Engineer: The target is a DUF2218 domain-containing protein from Chloroflexota: METNVLTAEATVATANASKIMKWLCGHFKMKVPAEYNDVSGHVNFPFGVCTMTATDTALLIRVQAPDAESFERVKLVVSDHLERFGRKEALTVVWQN

The starting antibody Fv, with heavy (HC) and light (LC) chains each numbered sequentially, is: VH: DVQLQESGPGLVKPSQSLSLTCTVTGYSITSVGDYNWIRQFPGNKLEWMGYIYDEELIDYNPSLKSRISITRDTSKNQFFLQLNSVTTEDTATYYCAIMSSSFEYWGQGTLVTVSA VL: DIVLTQSPTIMSVSPGEKVTLTCSASSSPEPSIMYWYQQKPGSSPKVWIYSDSVLASGVPARFSGSGSGTSYSLTISSMEAEDAASYFCLQETGDLFTFGGGTKLELK

Here is the predicted structure of the unmutated complex.
């Protein structure tokens, strides 16, 4: 898993980063292994991993996956759900390599 | 334009299985979204039954979990509902729906009557 | 189990009157999101309000949503004939979606 890992990062500006992060992690925890607190979160999908850090001004997101198909899946799953939960703020996710 | 069409038998006998197909045109079911089944009982009460995002992310209403299965066939652009061991209380209009951050699309619904 | 209560089951309102539809949840575990759906006879439900207050595309500005915790409302500032429909609230909590029983809004 370590030698061919694809990664991407996103920074989502929001004053509600901890709430959004806990919403995401709590949602996925019902389906896949996830751990989180007020400032960090970690979600283990079958196809990849998402880690998050909440600051006072932003949610920092990192995803990783072992191949290109899984990489697109983990990015899409995370961005779709974050954008749903962030509708009041019109949040969007822009991935950076 | 995105269209969803439910299909399957309109009449099912008690203790049998109810099987429905949602055929999607204008949107690939491998694209982003939750692919849902919702039913509406006589008297208009709505119940969310479950969804599939992909084969590794599926979620069911706990009240149905022991007898429901939602699957898909990406080569036909279809997703499916199977509800086992039906009773007359499963008589309802069944909808399929795609839900995402950007949109919701619903089928027109299909009535399934469970009767001896 | 969470129960969403919408009362009354039927409401009759004259054109131009203000309408307030209510939805009460038996609990509101965090996180939760509230939605409103409109359904006209013979049609499937349509999402009307997301996230307690965000109007879906094409919804007239006379509609608004508000609430928090266990108490939510949908308001129509001035009733129009086309607003006659059934309205359902929906609560999303984790992996569970629960609909309210609906209120049928009729034009008097």
């Amino acid at each position: 898993m370590e030698t061919n890992v694809l990664t991407a990062e996103a920074t989502v500006a929001t004053a509600n980063a901890s709430k959004i992060m806990k919403w995401l992690c709590g949602h996925f925890k019902m389906k896949v292994p996830a751990e989180y607190n007020d400032v960090s979160g970690h979600v283990n999908f079958p196809f990849g991993v998402c880690t998050m850090t909440a600051t006072d001004t932003a949610l920092l997101i990192r995803v990783q996956a072992p191949d290109a198909e899984s990489f697109e899946r983990v990015k899409l799953v995370v961005s779709d759900h974050l954008e749903r939960f962030g509708r009041k703020e019109a949040l969007t996710v822009v991935w950076q390599n | 334009d995105v269209q969803l069409q439910e299909s399957g038998p309109g009449l099912v006998k008690p203790s049998q299985s109810l099987s429905l197909t949602c055929t999607v045109t204008g949107y690939s079911i491998t694209s982003v979204g939750d692919y849902n089944w919702i039913r509406q009982f006589p008297g208009n009460k709505l119940e969310w039954m479950g969804y599939i995002y992909d084969e590794e992310l599926i979620d069911y209403n706990p009240s149905l979990k022991s007898r429901i299965s939602i699957t898909r066939d990406t080569s036909k652009n279809q997703f499916f509902l199977q509800l086992n061991s039906v009773t007359t209380e499963d008589t309802a209009t069944y909808y399929c729906a795609i839900m995402s951050s950007s949109f919701e699309y619903w089928g027109q619904g299909t009535l399934v009557t469970v009767s001896a | 189990d969470i129960v969403l209560t919408q009362s009354p089951t039927i409401m009759s309102v004259s054109p131009g009157e203000k309408v307030t539809l209510t939805c009460s949840a038996s609990s509101s575990p965090e996180p939760s999101i509230m939605y409103w759906y409109q359904q006209k006879p013979g049609s499937s439900p349509k999402v009307w309000i997301y996230s307690d207050s965000v109007l879906a595309s094409g919804v007239p500005a006379r509609f608004s949503g508000s609430g928090s915790g266990t108490s939510y409302s949908l308001t129509i500032s001035s009733m129009e004939a086309e607003d006659a429909a059934s309205y359902f609230c929906l609560q999303e909590t984790g992996d569970l979606f629960t609909f309210g029983g609906g209120t049928k809004l009729e034009l008097k």

Analyst: Every structure and binding effect here is a computed estimate, presumably reasonable but never measured.

Engineer: The first round is HC D34Y, in CDR-H1, where the aspartate forms a salt bridge with target R84. Does it make a better or a worse binder?

Analyst: Neither; predicted binding stays comparable, and the starting design remains the incumbent. The tyrosine hydrogen-bonds to target H27, H81 and R84, while LC E92 picks up a salt bridge to R84. The gains and losses seem to cancel.

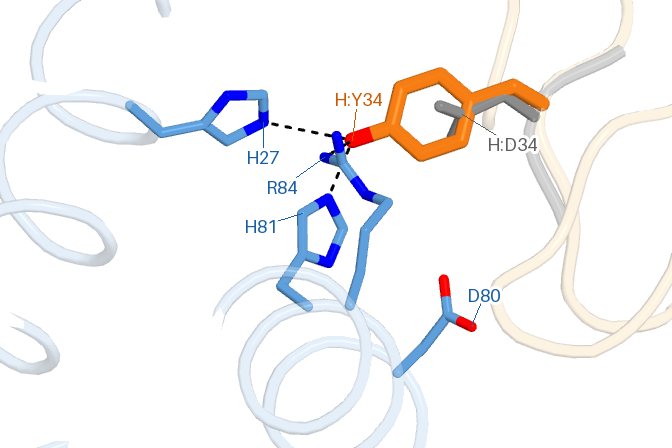
HC D34Y beside target H27, D80, H81 and R84, with the old side chain gray, the new one orange and target residues blue. Each close-up shows one of several predicted models, with close polar atoms joined by dashes; the discussion ignores those that don't recur across predictions.

Engineer: LC I33, in CDR-L1, rests against target W23 and F85. Could I33W give a tighter hold?

Analyst: No, the predicted hold is far looser, and no reliable binding pose emerges. Isoleucine suits those aromatic neighbors, whereas tryptophan is probably too bulky to fit beside them.

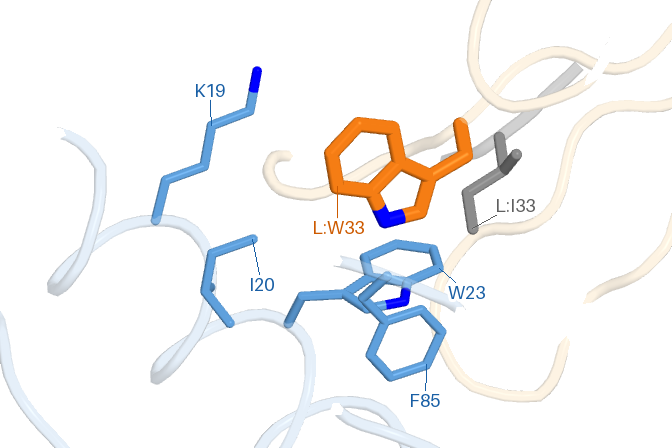
LC I33W with target K19, I20, W23 and F85.

Engineer: Nearby, LC Y35 only grazes target R87. Should Y35R be considered a gain-of-binding swap?

Analyst: No, it is predicted to lose binding heavily, and the complex cannot be placed with confidence. A positive charge next to the target's arginine is likely repelled.

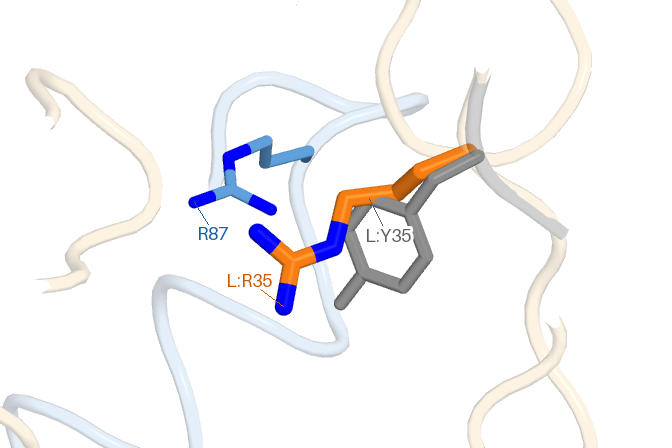
LC Y35R laid onto the earlier design's pose, near target R87.

Engineer: HC D59, in CDR-H2, lies against target K31. Would D59S bind better or worse than the incumbent?

Analyst: Better, by prediction, so it becomes the incumbent. The serine has no consistent target contact. Elsewhere, LC D95 and L96 settle against target H27 and M30 respectively, while HC L57 leaves target V77 and LC I33 leaves target W23. The benefit may come from this reseating, but the contacts don't establish a cause.

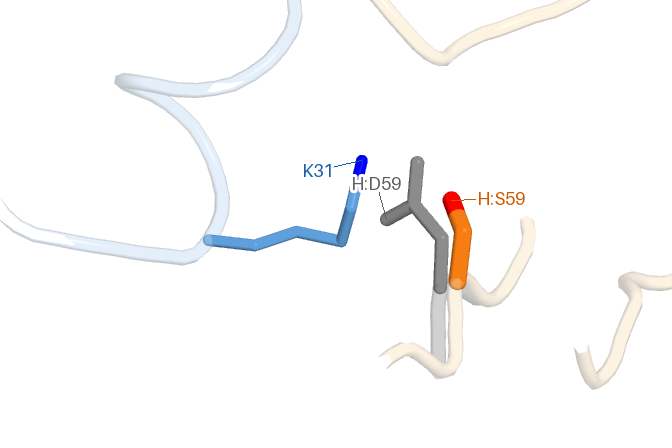
HC D59S near target K31.

Engineer: LC D52, in CDR-L2, makes a salt bridge with target K88. Is binding better after D52R, or not?

Analyst: Not. It's predicted to be much worse, with no dependable pose. The swap replaces an attractive pair with like charges, which plausibly disrupts this part of the interface.

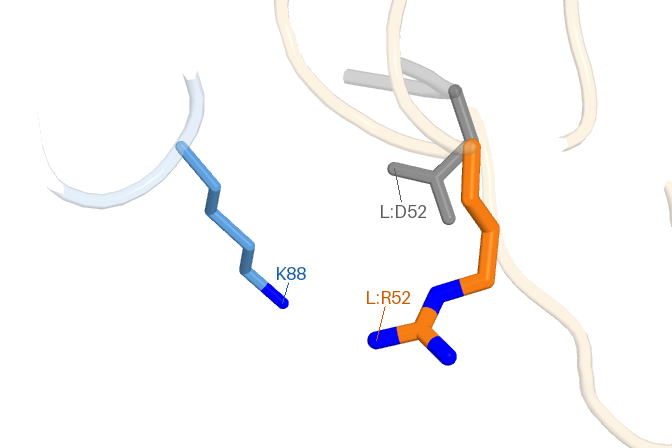
LC D52R near target K88.

Engineer: HC Y51, in CDR-H2, hydrogen-bonds to target K31. How would Y51W change engagement?

Analyst: It sharply weakens modelled engagement. Tryptophan packs against target H27 instead, HC L57 shifts from target K31 to F28, and LC L96 loses target M30. The larger ring lacks the hydroxyl that can accept a bond from lysine, and it probably displaces its neighbors too.

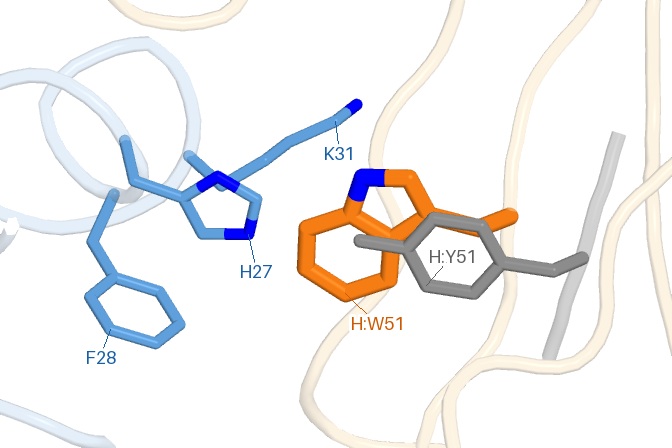
HC Y51W with target H27, F28 and K31.

Engineer: Back in CDR-L2, LC S51 sits against target K88. Does S51V make the binder better or worse?

Analyst: A worse binder, the prediction says. Valine only brushes target R84, F85, R87 and K88. A small polar side chain seems to suit this largely basic patch better than a branched, greasy one.

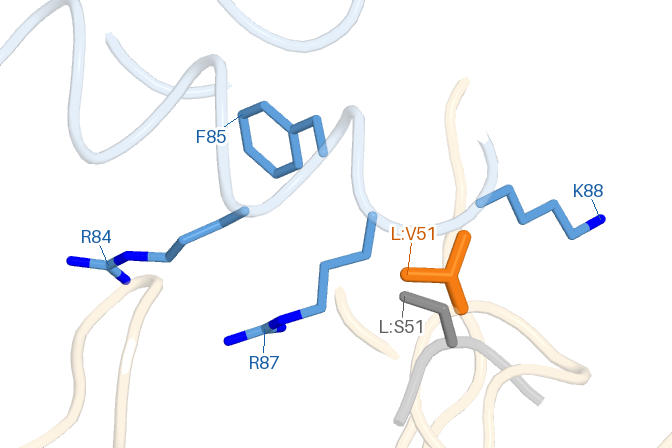
LC S51V with target R84, F85, R87 and K88.

Engineer: In CDR-L3, LC D95 packs against target H27 and M30 and forms a salt bridge with K31. Could D95L tighten the hold?

Analyst: No, the computed hold is looser. Leucine scarcely reaches target M30, and the neighboring LC G94 loses its backbone hydrogen bond to target H27. The charge pair probably helps keep this loop seated.

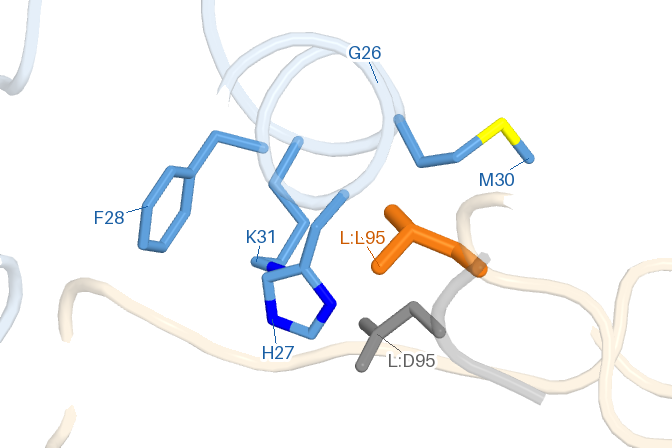
LC D95L with target G26, H27, F28, M30 and K31.

Engineer: LC S53, in CDR-L2, makes only glancing contact with target K88. Does S53Y count as a gain of binding?

Analyst: No, it loses binding in the prediction. The tyrosine does pack against target K88, and no other contact is lost, so the contacts leave the decline unexplained.

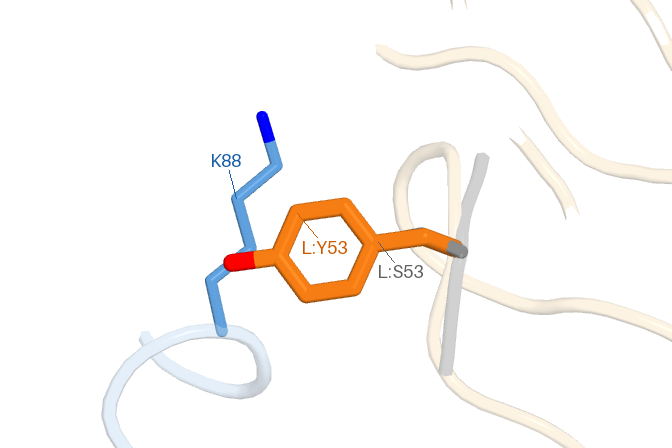
LC S53Y beside target K88.

Engineer: LC E30, in CDR-L1, skims target K19 and W23. Would E30W bind better or worse than the incumbent?

Analyst: Worse than the incumbent, as modelled. Tryptophan lies against target K19, and HC L57 regains target V77. Perhaps a negative charge near that lysine is worth more than the added packing.

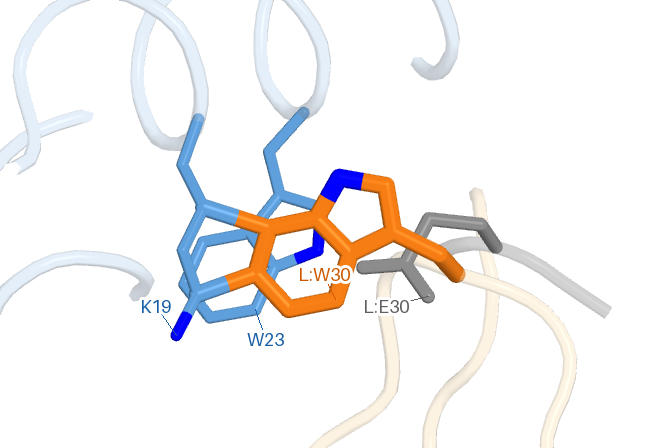
LC E30W with target K19 and W23.

Engineer: LC G94, in CDR-L3, hydrogen-bonds to target H27 through its backbone. Is binding better after G94V?

Analyst: Not better; predicted binding is essentially unchanged, and the incumbent stays. Valine packs against target M30, but the bond to H27 goes, as do LC L96's contact with M30 and HC S100's backbone bond to target R87. It looks like an even trade.

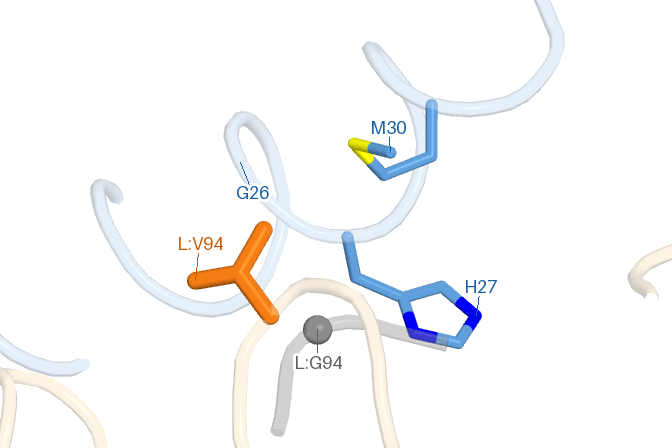
LC G94V with target G26, H27 and M30.

Engineer: Return to LC D52 and its salt bridge with target K88. What would D52S do to engagement?

Analyst: It greatly weakens predicted engagement, leaving no trustworthy pose. Serine adds neither bulk nor a repelling charge, so losing the carboxylate appears to be damaging in itself.

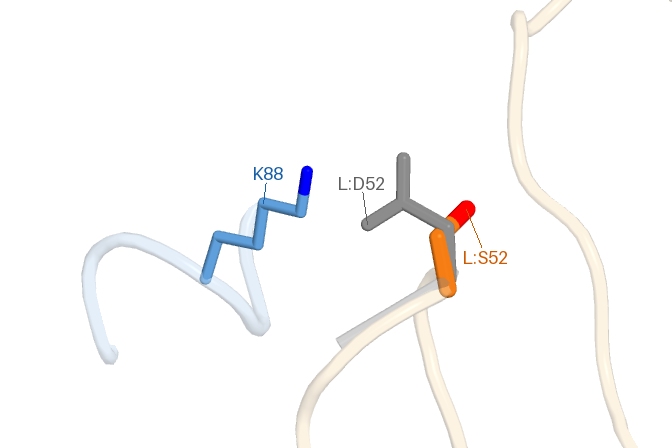
LC D52S near target K88.

Engineer: HC D34Y comes up again, now with HC D59S in place. The aspartate still pairs with target R84. A better binder or a worse one?

Analyst: A better binder in the prediction, and the new incumbent. The tyrosine hydrogen-bonds to target H81 and packs against H81 and R84. HC Y53 gains a hydrogen bond to target D80 and LC S51 gains one to target R87, although HC S100 loses its own to R87. The same swap was neutral earlier, so its value seems to depend on the seating that HC D59S allows.

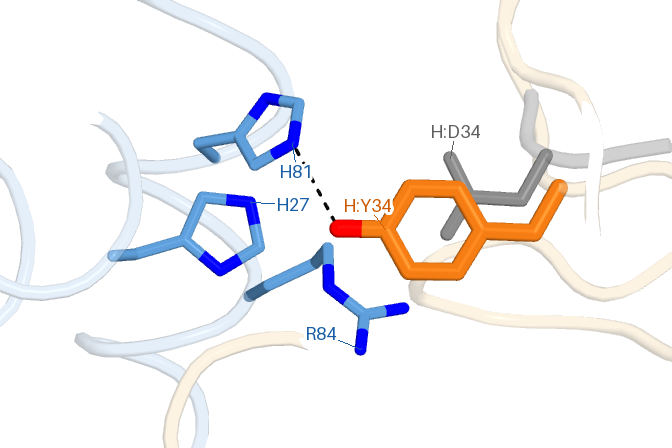
HC D34Y with target H27, H81 and R84.

Engineer: LC D52 both packs against target K88 and forms its salt bridge. Could D52P give a tighter hold?

Analyst: No, a much looser hold is expected, again without a credible pose. Proline may strain the loop, but what it shares with arginine and serine is the missing negative charge, which is the simplest explanation for all three results.

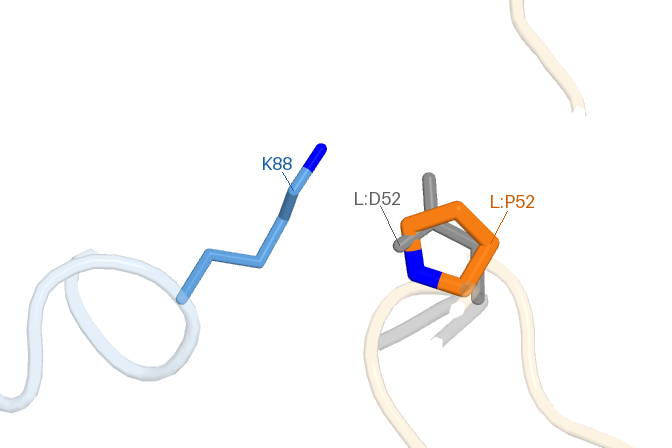
LC D52P laid onto the earlier design's pose, near target K88.

Engineer: LC G94 still has its backbone bond to target H27. Should G94L be considered a gain of binding?

Analyst: No, the predicted effect is neutral, so the swap is not kept. Leucine preserves that bond and packs against target G26 and M30. As with valine, there appears to be room for a side chain but little reward for one.

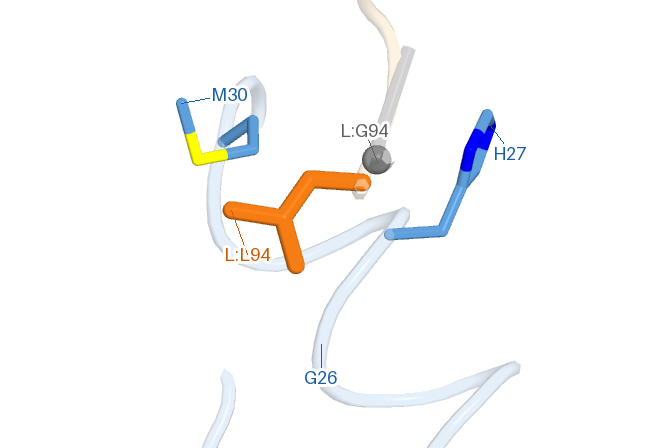
LC G94L with target G26, H27 and M30.

Engineer: This round combines HC Y53H/E56D with LC P31V/I33L. HC Y53 bonds to target D80 and packs against H81, while HC E56 touches target P46 and pairs with R73. LC P31 lies against target W23 and F85, and LC I33 against F85. Better or worse than the incumbent?

Analyst: Far worse by prediction, and no pose is convincing. The swaps look mild, but together they change reach and shape in both CDR-H2 and CDR-L1, which may be more than the fit tolerates. None can be blamed individually.

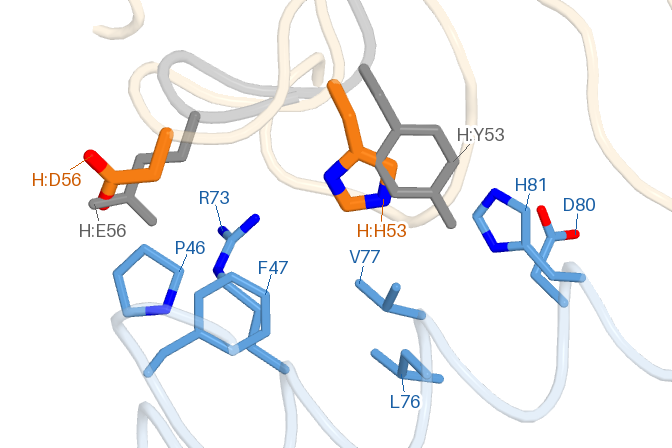
HC E56D and Y53H with target P46, F47, R73, L76, V77, D80 and H81.

Engineer: Next is HC V32G/M99F/E104D with LC G94L. HC V32, in CDR-H1, packs against target L76 and D80. HC M99 and E104, in CDR-H3, have no lasting target contact, and LC G94 bonds to target H27. Is binding better, or not?

Analyst: Better, yes, as computed, and the whole set enters the incumbent. HC G32 only grazes its former partners, HC F99 brushes target R84, and HC D104 stays clear. LC L94 keeps the H27 bond and packs against target M30.

Elsewhere, the HC G33 backbone bonds to target D80, HC Y53 regains target V77, and HC E56 gains target F47 while losing its R73 salt bridge. Glycine may let CDR-H1 settle closer, but no single swap earns the credit, and LC G94L alone was neutral.

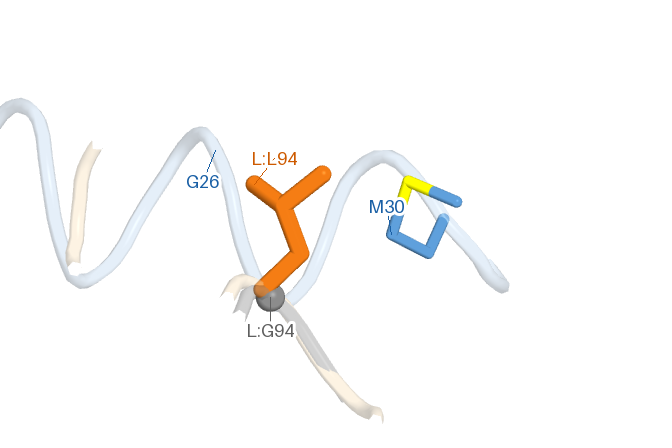
LC G94L with target G26 and M30.

Engineer: HC Y53, in CDR-H2, packs against target V77, D80 and H81 and hydrogen-bonds to D80. How would Y53F change engagement?

Analyst: It weakens predicted engagement severely. Phenylalanine keeps the packing but cannot bond to D80, and LC Y35 also loses a hydrogen bond to target R84. Since only a hydroxyl is removed, that group seems to be an important anchor.

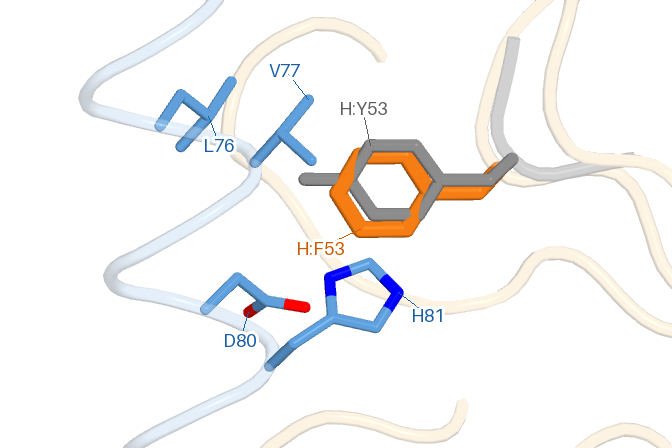
HC Y53F with target L76, V77, D80 and H81.

Engineer: Which design comes out best overall?

Analyst: The one carrying HC V32G/D34Y/D59S/M99F/E104D and LC G94L. It is predicted to bind far better than the start, with a confidently modelled interface. Its sequence is: VH: DVQLQESGPGLVKPSQSLSLTCTVTGYSITSGGYYNWIRQFPGNKLEWMGYIYDEELISYNPSLKSRISITRDTSKNQFFLQLNSVTTEDTATYYCAIFSSSFDYWGQGTLVTVSA VL: DIVLTQSPTIMSVSPGEKVTLTCSASSSPEPSIMYWYQQKPGSSPKVWIYSDSVLASGVPARFSGSGSGTSYSLTISSMEAEDAASYFCLQETLDLFTFGGGTKLELK

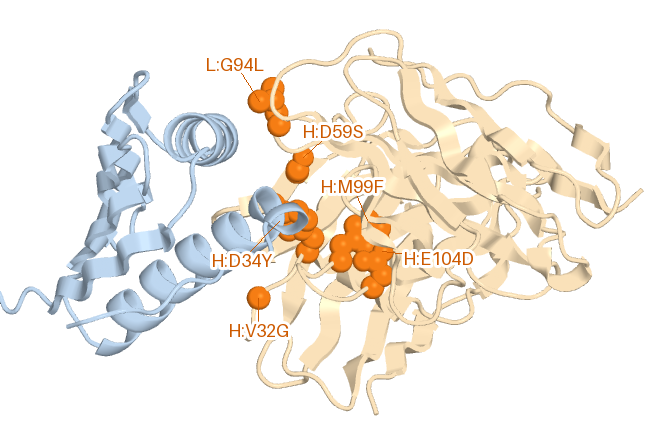
The whole final complex, with the target pale blue, the binder pale orange and side chains that differ from the start shown as orange spheres.

Engineer: So what does this target want from a binder?

Analyst: The predictions favor polar partners along its helical face from D80 to K88. The clearest cases are an aspartate at LC 52 for target K88 and a tyrosine at HC 53 for target D80. Tyrosine also suits HC 34, against target H81 and R84, when HC 59 is serine. Tyrosine at LC 35 and a small, polar serine at LC 51 serve the patch around target R84 and R87.

Around target H27, M30 and K31, they favor tyrosine at HC 51, aspartate at LC 95 and the backbone bond from LC 94, a position that tolerates glycine, valine or leucine. Target F85 is suited by a modest hydrophobic side chain, the isoleucine at LC 33.

They argue against placing arginine opposite the target's basic residues, removing the key carboxylates or hydroxyls, and adding bulk for its own sake, whether tryptophan at HC 51, LC 30 or LC 33, or tyrosine at LC 53.